# Editing a nanobody against a bacterial dienelactone hydrolase domain-containing protein

The starting design was a nanobody modelled against a patch of helices and loops on a bacterial dienelactone hydrolase domain-containing protein, which it met with all three CDR loops and part of its framework. Every structure and change in binding described here was computed, not measured.

Target sequence: MPPGVTFHTSSTFDLRPFPRAELVYAGFSLGVLPAQKLAQARAGAQGARLFYSCVPVSEFGSAWPDGVPMQVHGMDADPIFAGEGDLDAARALVESTTTAELFLYPGDPHYFADSSLPSYDAAAAALLRHRTLAFLAIHPG

Starting nanobody: DVQLQESGGGLVQAGGSLRLSCAASGSIWNALRAGWWRQAPGKEREFVARIIGYKLLLLADSVKGRFTISIDSAENTLALQMNRLKPEDTAVYYCFAYAYETYWGQGTQVTVSS

The predicted pose of the binder on its target:
Amino acid sequence: MPPGVTFHTSSTFDLRPFPRAELVYAGFSLGVLPAQKLAQARAGAQGARLFYSCVPVSEFGSAWPDGVPMQVHGMDADPIFAGEGDLDAARALVESTTTAELFLYPGDPHYFADSSLPSYDAAAAALLRHRTLAFLAIHPG
Amino acid sequence: DVQLQESGGGLVQAGGSLRLSCAASGSIWNALRAGWWRQAPGKEREFVARIIGYKLLLLADSVKGRFTISIDSAENTLALQMNRLKPEDTAVYYCFAYAYETYWGQGTQVTVSS
Repeated sequence: MPPGVTFHTSSTFDLRPFPRAELVYAGFSLGVLPAQKLAQARAGAQGARLFYSCVPVSEFGSAWPDGVPMQVHGMDADPIFAGEGDLDAARALVESTTTAELFLYPGDPHYFADSSLPSYDAAAAALLRHRTLAFLAIHPG
Repeated sequence: DVQLQESGGGLVQAGGSLRLSCAASGSIWNALRAGWWRQAPGKEREFVARIIGYKLLLLADSVKGRFTISIDSAENTLALQMNRLKPEDTAVYYCFAYAYETYWGQGTQVTVSS
């Protein structure tokens, strides 16, 4: 794939503020499944950013690939993220992977960073955006 | 608008089995995160099991090895097979499905007698 190629997803994460993240896979809720699959299996993955969900690494391989940075973002009281195994999966991933981070936000909405939804939390979304910029500044490839 | 309806609850002796079903008013199971929570009298709701995309299963530790979750595409239902039931499994069982909104069923009572 030539330089500047964006990854394919049903949910387009707008990377225009971050043009150097062309091989970073991003997934939102159910979109986490293809993002983790690609990041775990595709050679040359430069990172992953998972929002509102995380499934166990074992669903797509034996371990998270060495040197592939990644972040998981979710609300600490979100019944889906925190109560149905995703947070446990994220903690296990961070515990086994030095290049993985978990960011918890206070609250319970699932889609907290989508400004088109009633679940939108402006403070959490702003912090998530700040952390996105920091991630891409550090992991340019 | 999606409506969920549980069935298959009832009274069973310890060691027995029950199969719960959750019917949906539309074809929702193939693209959604769905599963079961339960609530015993006087206790908080407890996660039981969930399935994503027909394949990604997770069961709570308290039911692993005894319960199985599946989607029956032909019947358009979510199922929970409960084997080797214990009195501790006595609760109202609720199915759920997530899309943009959370949908819950009305609940079905499971009572396990010793």

Numbering runs sequentially along each chain, without an antibody scheme. In CDR1, Arg33 lay against target Ile80 and formed salt bridges with target Glu84 and Asp86. The nanobody's Trp37, Phe47 and Phe96 surrounded that glutamate, with Trp37 hydrogen bonding to it. In CDR2, Leu56 rested on target Leu33 and Glu59, and Leu58 on target Gly85. In CDR3, Tyr98 met target Ile80, and the Ala99 backbone hydrogen bonded to target Tyr111.

Each round edited the best design so far, called the parent.

## Round 1: leucine 57 to valine

Changing leucine 57 to valine in CDR2 left predicted binding essentially unchanged, and the parent stayed. Leu57 had only grazed target Glu59, and valine made no lasting contact. Elsewhere, the nanobody's Tyr98 gained contact with target His110 and Tyr111, while its Ala99 lost the backbone hydrogen bond.

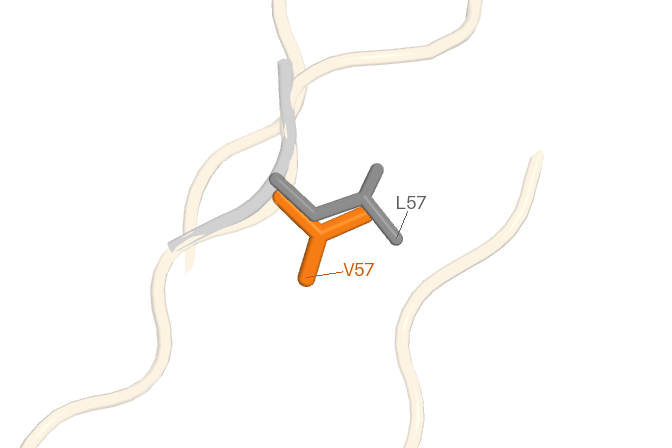
Leucine 57 (old, gray) to valine (new, orange), with no target residue, otherwise blue, near enough to draw. Throughout, dashed lines are the polar contacts of just the one model drawn; the description keeps to bonds found in a majority of the models.

## Round 2: leucine 58 to glutamine

Editing leucine 58 to glutamine reduced predicted binding, so the edit was dropped. Leu58 had covered target Gly85. The variant could not be placed reliably, leaving the cause uncertain.

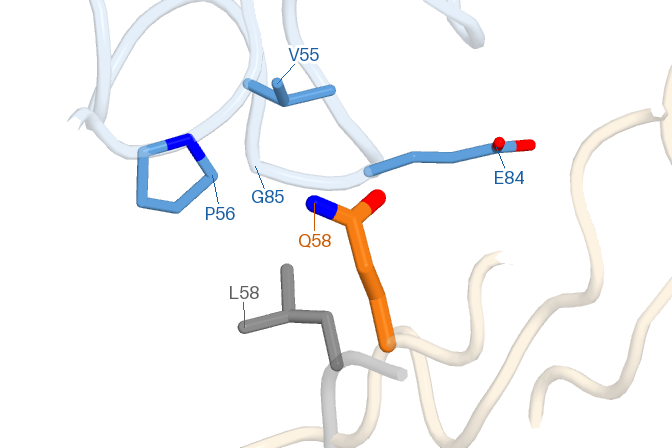
Leucine 58 to glutamine, with target Val55, Pro56, Glu84 and Gly85.

## Round 3: arginine 33 to lysine, isoleucine 52 to alanine

With arginine 33 to lysine and isoleucine 52 to alanine, predicted binding was greatly reduced, and both were discarded. Ile52 in CDR2 had skimmed target Leu30, Leu33 and Val55, while Arg33 bridged two acids. Lysine keeps the charge but lacks arginine's broad hydrogen-bonding group, and alanine offers less hydrophobic surface. Either could have mattered, and no dependable pose emerged.

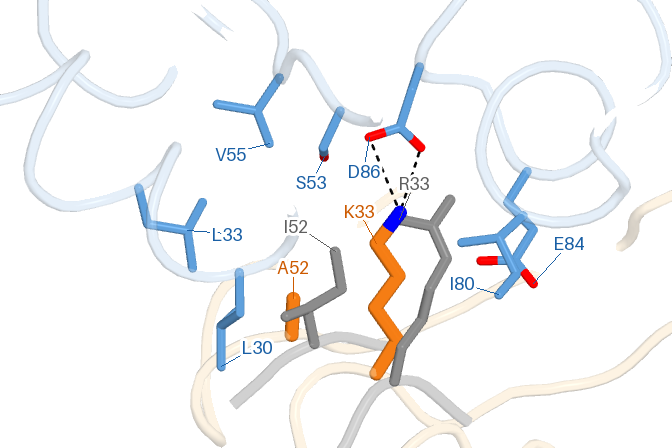
Arginine 33 to lysine and isoleucine 52 to alanine, with target Leu30, Leu33, Val55, Glu84 and Asp86.

## Round 4: leucine 58 to asparagine

Predicted binding improved on changing leucine 58 to asparagine, giving a new parent. Contact with target Gly85 gave way to a hydrogen bond with the backbone of target Glu84. Since glutamine had fared worse, the shorter side chain probably held its amide at a more suitable distance.

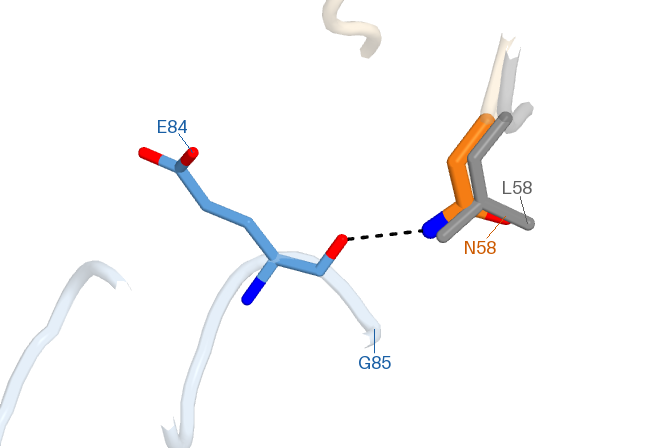
Leucine 58 to asparagine, with target Glu84 and Gly85.

## Round 5: leucine 32 to valine, isoleucine 52 to tyrosine

Pairing leucine 32 to valine with isoleucine 52 to tyrosine left predicted binding about the same, and neither was kept. In CDR1, either residue 32 only brushed target Leu30. Where Ile52 had leaned on target Leu33, tyrosine also covered Leu30 and Val55 and hydrogen bonded to Ser53 and the Ser29 backbone. These added contacts did not explain the flat result, though burying a hydroxyl can cost as much as its bonds repay.

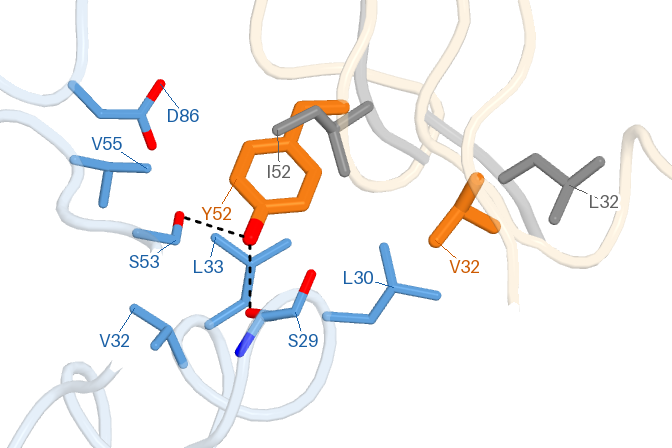
Leucine 32 to valine and isoleucine 52 to tyrosine, with target Ser29, Leu30, Leu33, Ser53 and Val55.

## Round 6: tyrosine 100 to lysine

Tyrosine 100 to lysine in CDR3 made no clear difference to predicted binding, so the parent stood. The ring had lain against target Tyr111 and Leu117, whereas lysine scarcely reached Tyr111. That packing apparently contributed little.

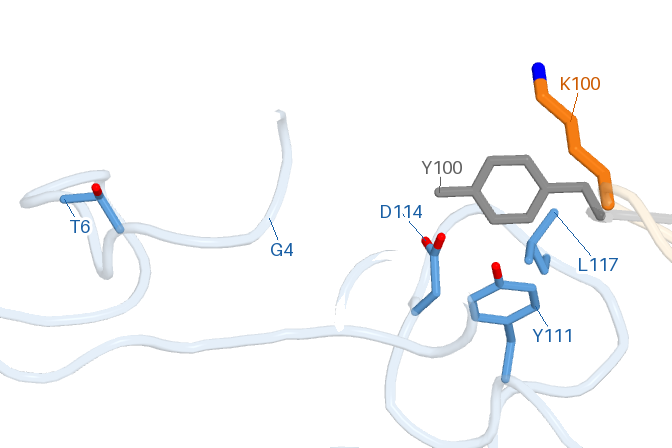
Tyrosine 100 to lysine, with target Tyr111, Asp114 and Leu117.

## Round 7: arginine 33 to valine

Arginine 33 to valine sharply reduced predicted binding and was rejected. Arg33 had paired with target Glu84 and Asp86 and hydrogen bonded to the Ile80 backbone. The variant had no trustworthy pose, but a short, nonpolar side chain can make none of those bonds, suggesting that arginine was an anchor.

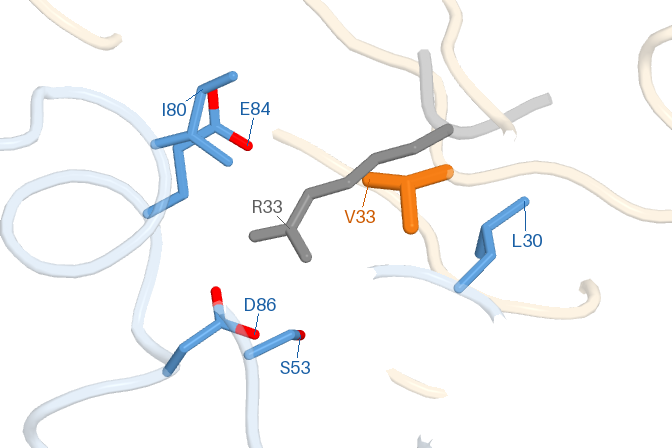
Arginine 33 to valine, with target Ile80, Glu84 and Asp86.

## Round 8: isoleucine 52 to phenylalanine, leucine 56 to valine

Together, isoleucine 52 to phenylalanine and leucine 56 to valine improved predicted binding, and both were carried forward. Phe52 reached beyond target Leu33 to Leu30, Ser53 and Val55. The nanobody's Val56 kept target Glu59 and traded Leu33 for Val55. A nonpolar ring plausibly suited this largely hydrophobic patch, although neither edit was tested alone.

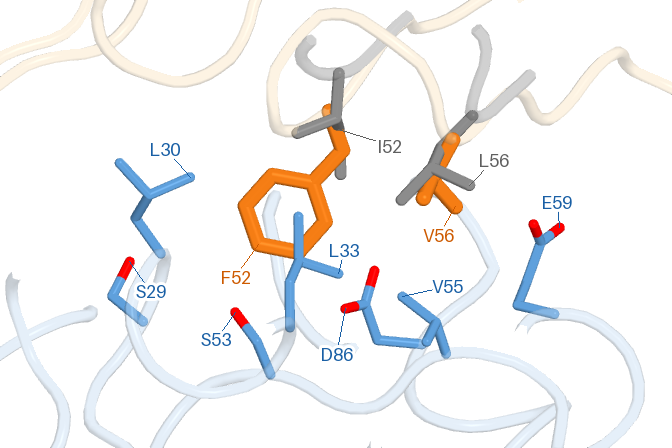
Isoleucine 52 to phenylalanine and leucine 56 to valine, with target Leu30, Leu33, Ser53, Val55 and Glu59.

## Round 9: leucine 32 to phenylalanine, glycine 53 to arginine, tyrosine 98 to phenylalanine

Combining leucine 32 to phenylalanine, glycine 53 to arginine and tyrosine 98 to phenylalanine greatly reduced predicted binding, and the parent remained. Leu32 had contacted target Leu30, Gly53 in CDR2 had grazed target Leu30 and Leu33, and Tyr98 had met target Ile80, His110 and Tyr111. Added bulk near target Leu30 may have crowded the interface, but the pose was uncertain and no single edit could be blamed.

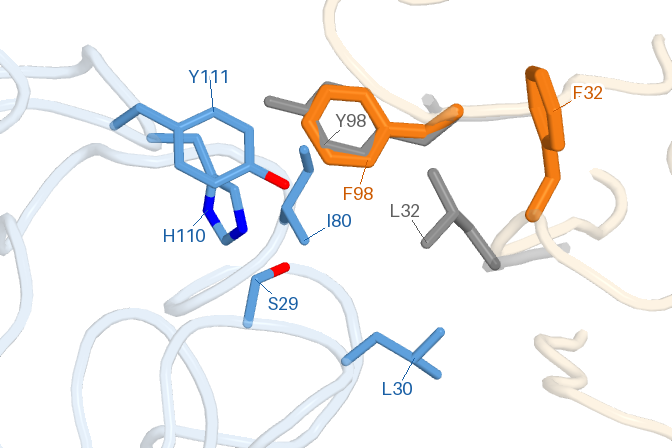
Leucine 32 to phenylalanine and tyrosine 98 to phenylalanine, overlaid on the parent's pose, with target Leu30, Ile80, His110 and Tyr111.

## Round 10: tyrosine 98 to leucine, tyrosine 100 to leucine

Changing tyrosine 98 to leucine and tyrosine 100 to leucine produced a new parent with improved predicted binding. Leu98 retained contact with target Ile80, His110 and Tyr111. Leu100 stayed marginal, brushing target Leu117 as well as Tyr111. Neither position seemed to need a ring, but such similar contacts left the gain unexplained.

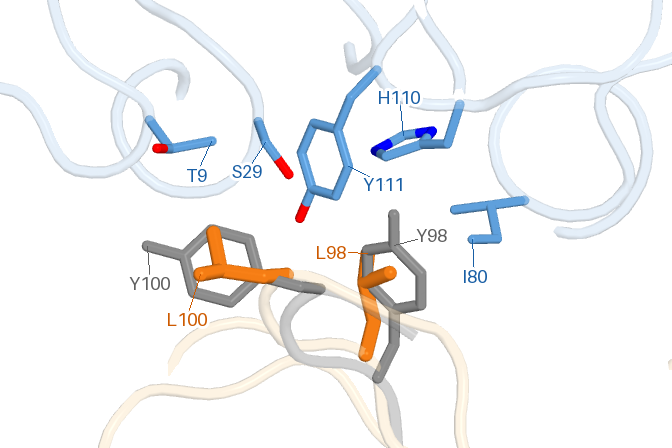
Tyrosines 98 and 100 to leucine, with target Ile80, His110 and Tyr111.

## Round 11: lysine 55 to serine, leucine 57 to lysine, alanine 99 to lysine

After lysine 55 to serine, leucine 57 to lysine and alanine 99 to lysine, predicted binding improved, and all three were kept. In CDR2, residue 55 still lacked a stable contact and residue 57 still grazed target Glu59. In CDR3, Lys99 preserved the backbone bond to target Tyr111. The contacts offered no explanation, though extra positive charge may have complemented this acidic site.

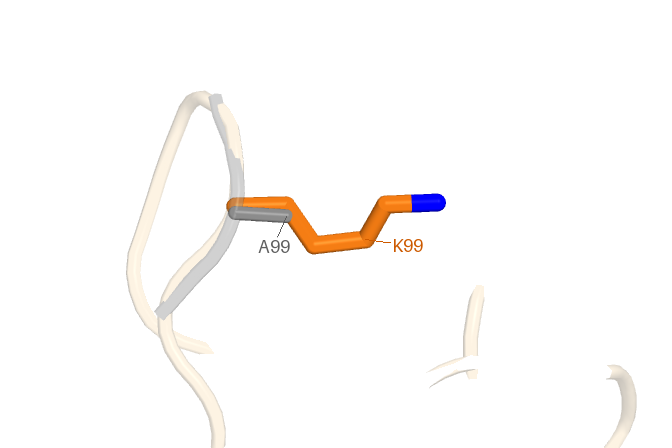
Alanine 99 to lysine, with no target residue close enough to draw.

## Round 12: phenylalanine 52 to tyrosine, leucine 98 to valine

Phenylalanine 52 to tyrosine with leucine 98 to valine left predicted binding much reduced, so neither survived. Tyr52 kept most of the ring's packing and added hydrogen bonds to target Ser53 and the Ser29 and Leu30 backbones. Val98 held target Ile80 but lost Tyr111. Meanwhile, Trp37 parted from target Glu84, and Val56 from target Leu33. Tyr52 had been tolerated in round 5, hinting at the shorter valine, but there it had replaced isoleucine, so either edit could have contributed.

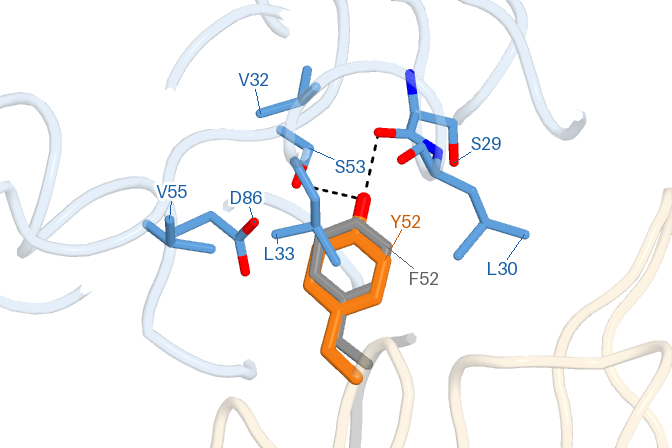
Phenylalanine 52 to tyrosine, with target Ser29, Leu30, Leu33, Ser53 and Val55.

## Round 13: arginine 50 to glutamate, phenylalanine 52 to aspartate

The CDR2 edits arginine 50 to glutamate and phenylalanine 52 to aspartate strongly reduced predicted binding and were dropped. Arg50 had rested against target Glu84, and Phe52 had covered the hydrophobic patch. No reliable pose was found, but repulsion from the target's acids and loss of the ring were both plausible causes.

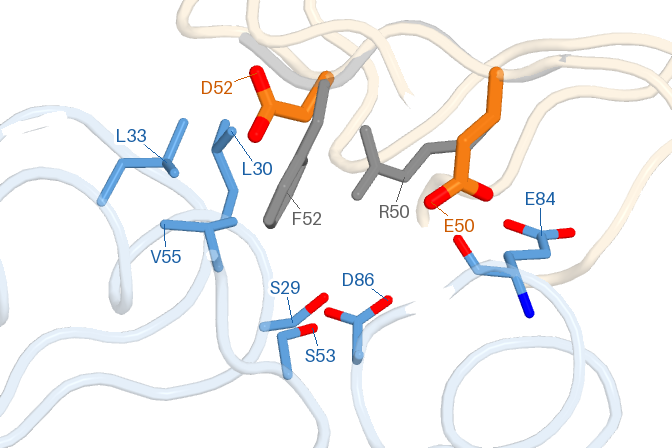
Arginine 50 to glutamate and phenylalanine 52 to aspartate, overlaid on the parent's pose, with target Leu30, Leu33, Val55, Glu84 and Asp86.

## Round 14: leucine 100 to isoleucine

With leucine 100 to isoleucine, predicted binding held steady and the parent was retained. Both isomers lay against target Leu117, and a firmer contact between nanobody Leu32 and target Leu30 brought no evident benefit.

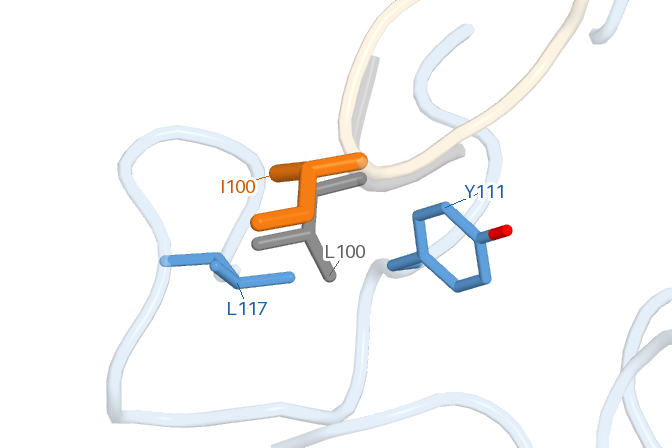
Leucine 100 to isoleucine, with target Tyr111 and Leu117.

## Round 15: leucine 32 to glutamate

Leucine 32 to glutamate improved predicted binding and was kept. Leucine had only skimmed target Leu30, whereas glutamate settled against Ser29 and Leu30 and hydrogen bonded to Ser29 and Tyr111. Its carboxylate probably suited those hydroxyl-bearing residues. Elsewhere, Arg50 gained salt bridges to target Glu84 and Asp86, Arg33 exchanged its hydrogen bond to the target's Ile80 backbone for one to Ser53, and Trp37 lost its hold on target Glu84.

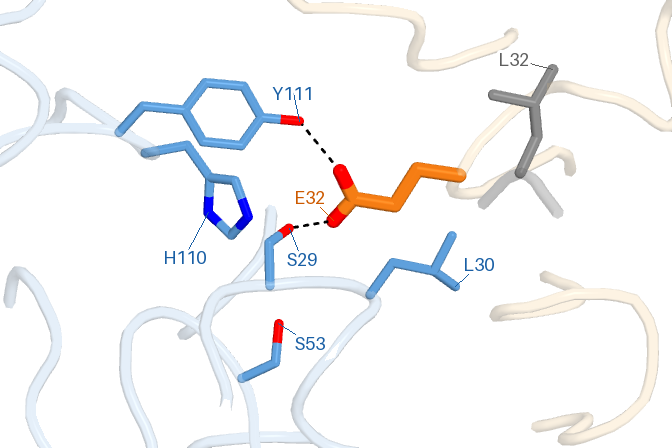
Leucine 32 to glutamate, with target Ser29, Leu30, Ser53 and Tyr111.

## The resulting design

The round 15 design was the best overall, with predicted binding greatly improved over the start. It carried the new residues Glu32, Phe52, Ser55, Val56, Lys57, Asn58, Leu98, Lys99 and Leu100.

Final nanobody: DVQLQESGGGLVQAGGSLRLSCAASGSIWNAERAGWWRQAPGKEREFVARIFGYSVKNLADSVKGRFTISIDSAENTLALQMNRLKPEDTAVYYCFALKLETYWGQGTQVTVSS

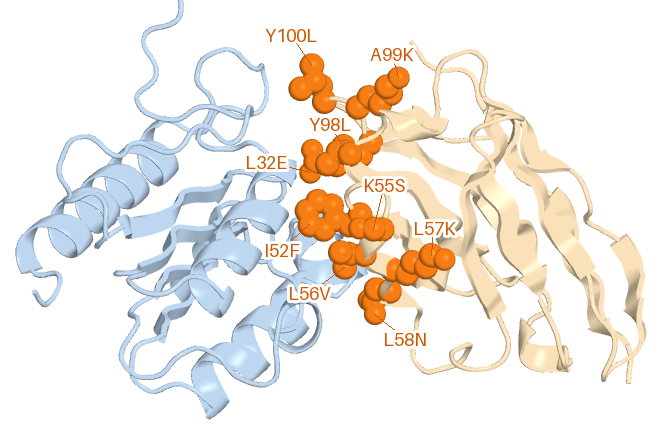
The final complex, with the target pale blue, the nanobody pale orange and side chains that differ from the start as orange spheres.

## What this target wants from a binder

The predictions favored arginines at binder positions 33 and 50 facing target Glu84 and Asp86. Around Glu84, the binder's Phe47 and Phe96 supplied packing, and a short amide at 58 reached the backbone. The target's Leu30, Leu33 and Val55 patch was best served by phenylalanine at 52 together with valine at 56. Glutamate at 32 suited target Ser29 and Tyr111, and leucine at 98 spanned target Ile80 and Tyr111. Binder positions 57 and 100 were forgiving.

The predictions disfavored replacing Arg33 or placing glutamine at 58. In combined edits, they also went against acids at 50 and 52, added bulk at 32 and 53, and tyrosine at 52 with valine at 98. Extra hydrogen bonds alone did not ensure better predicted binding.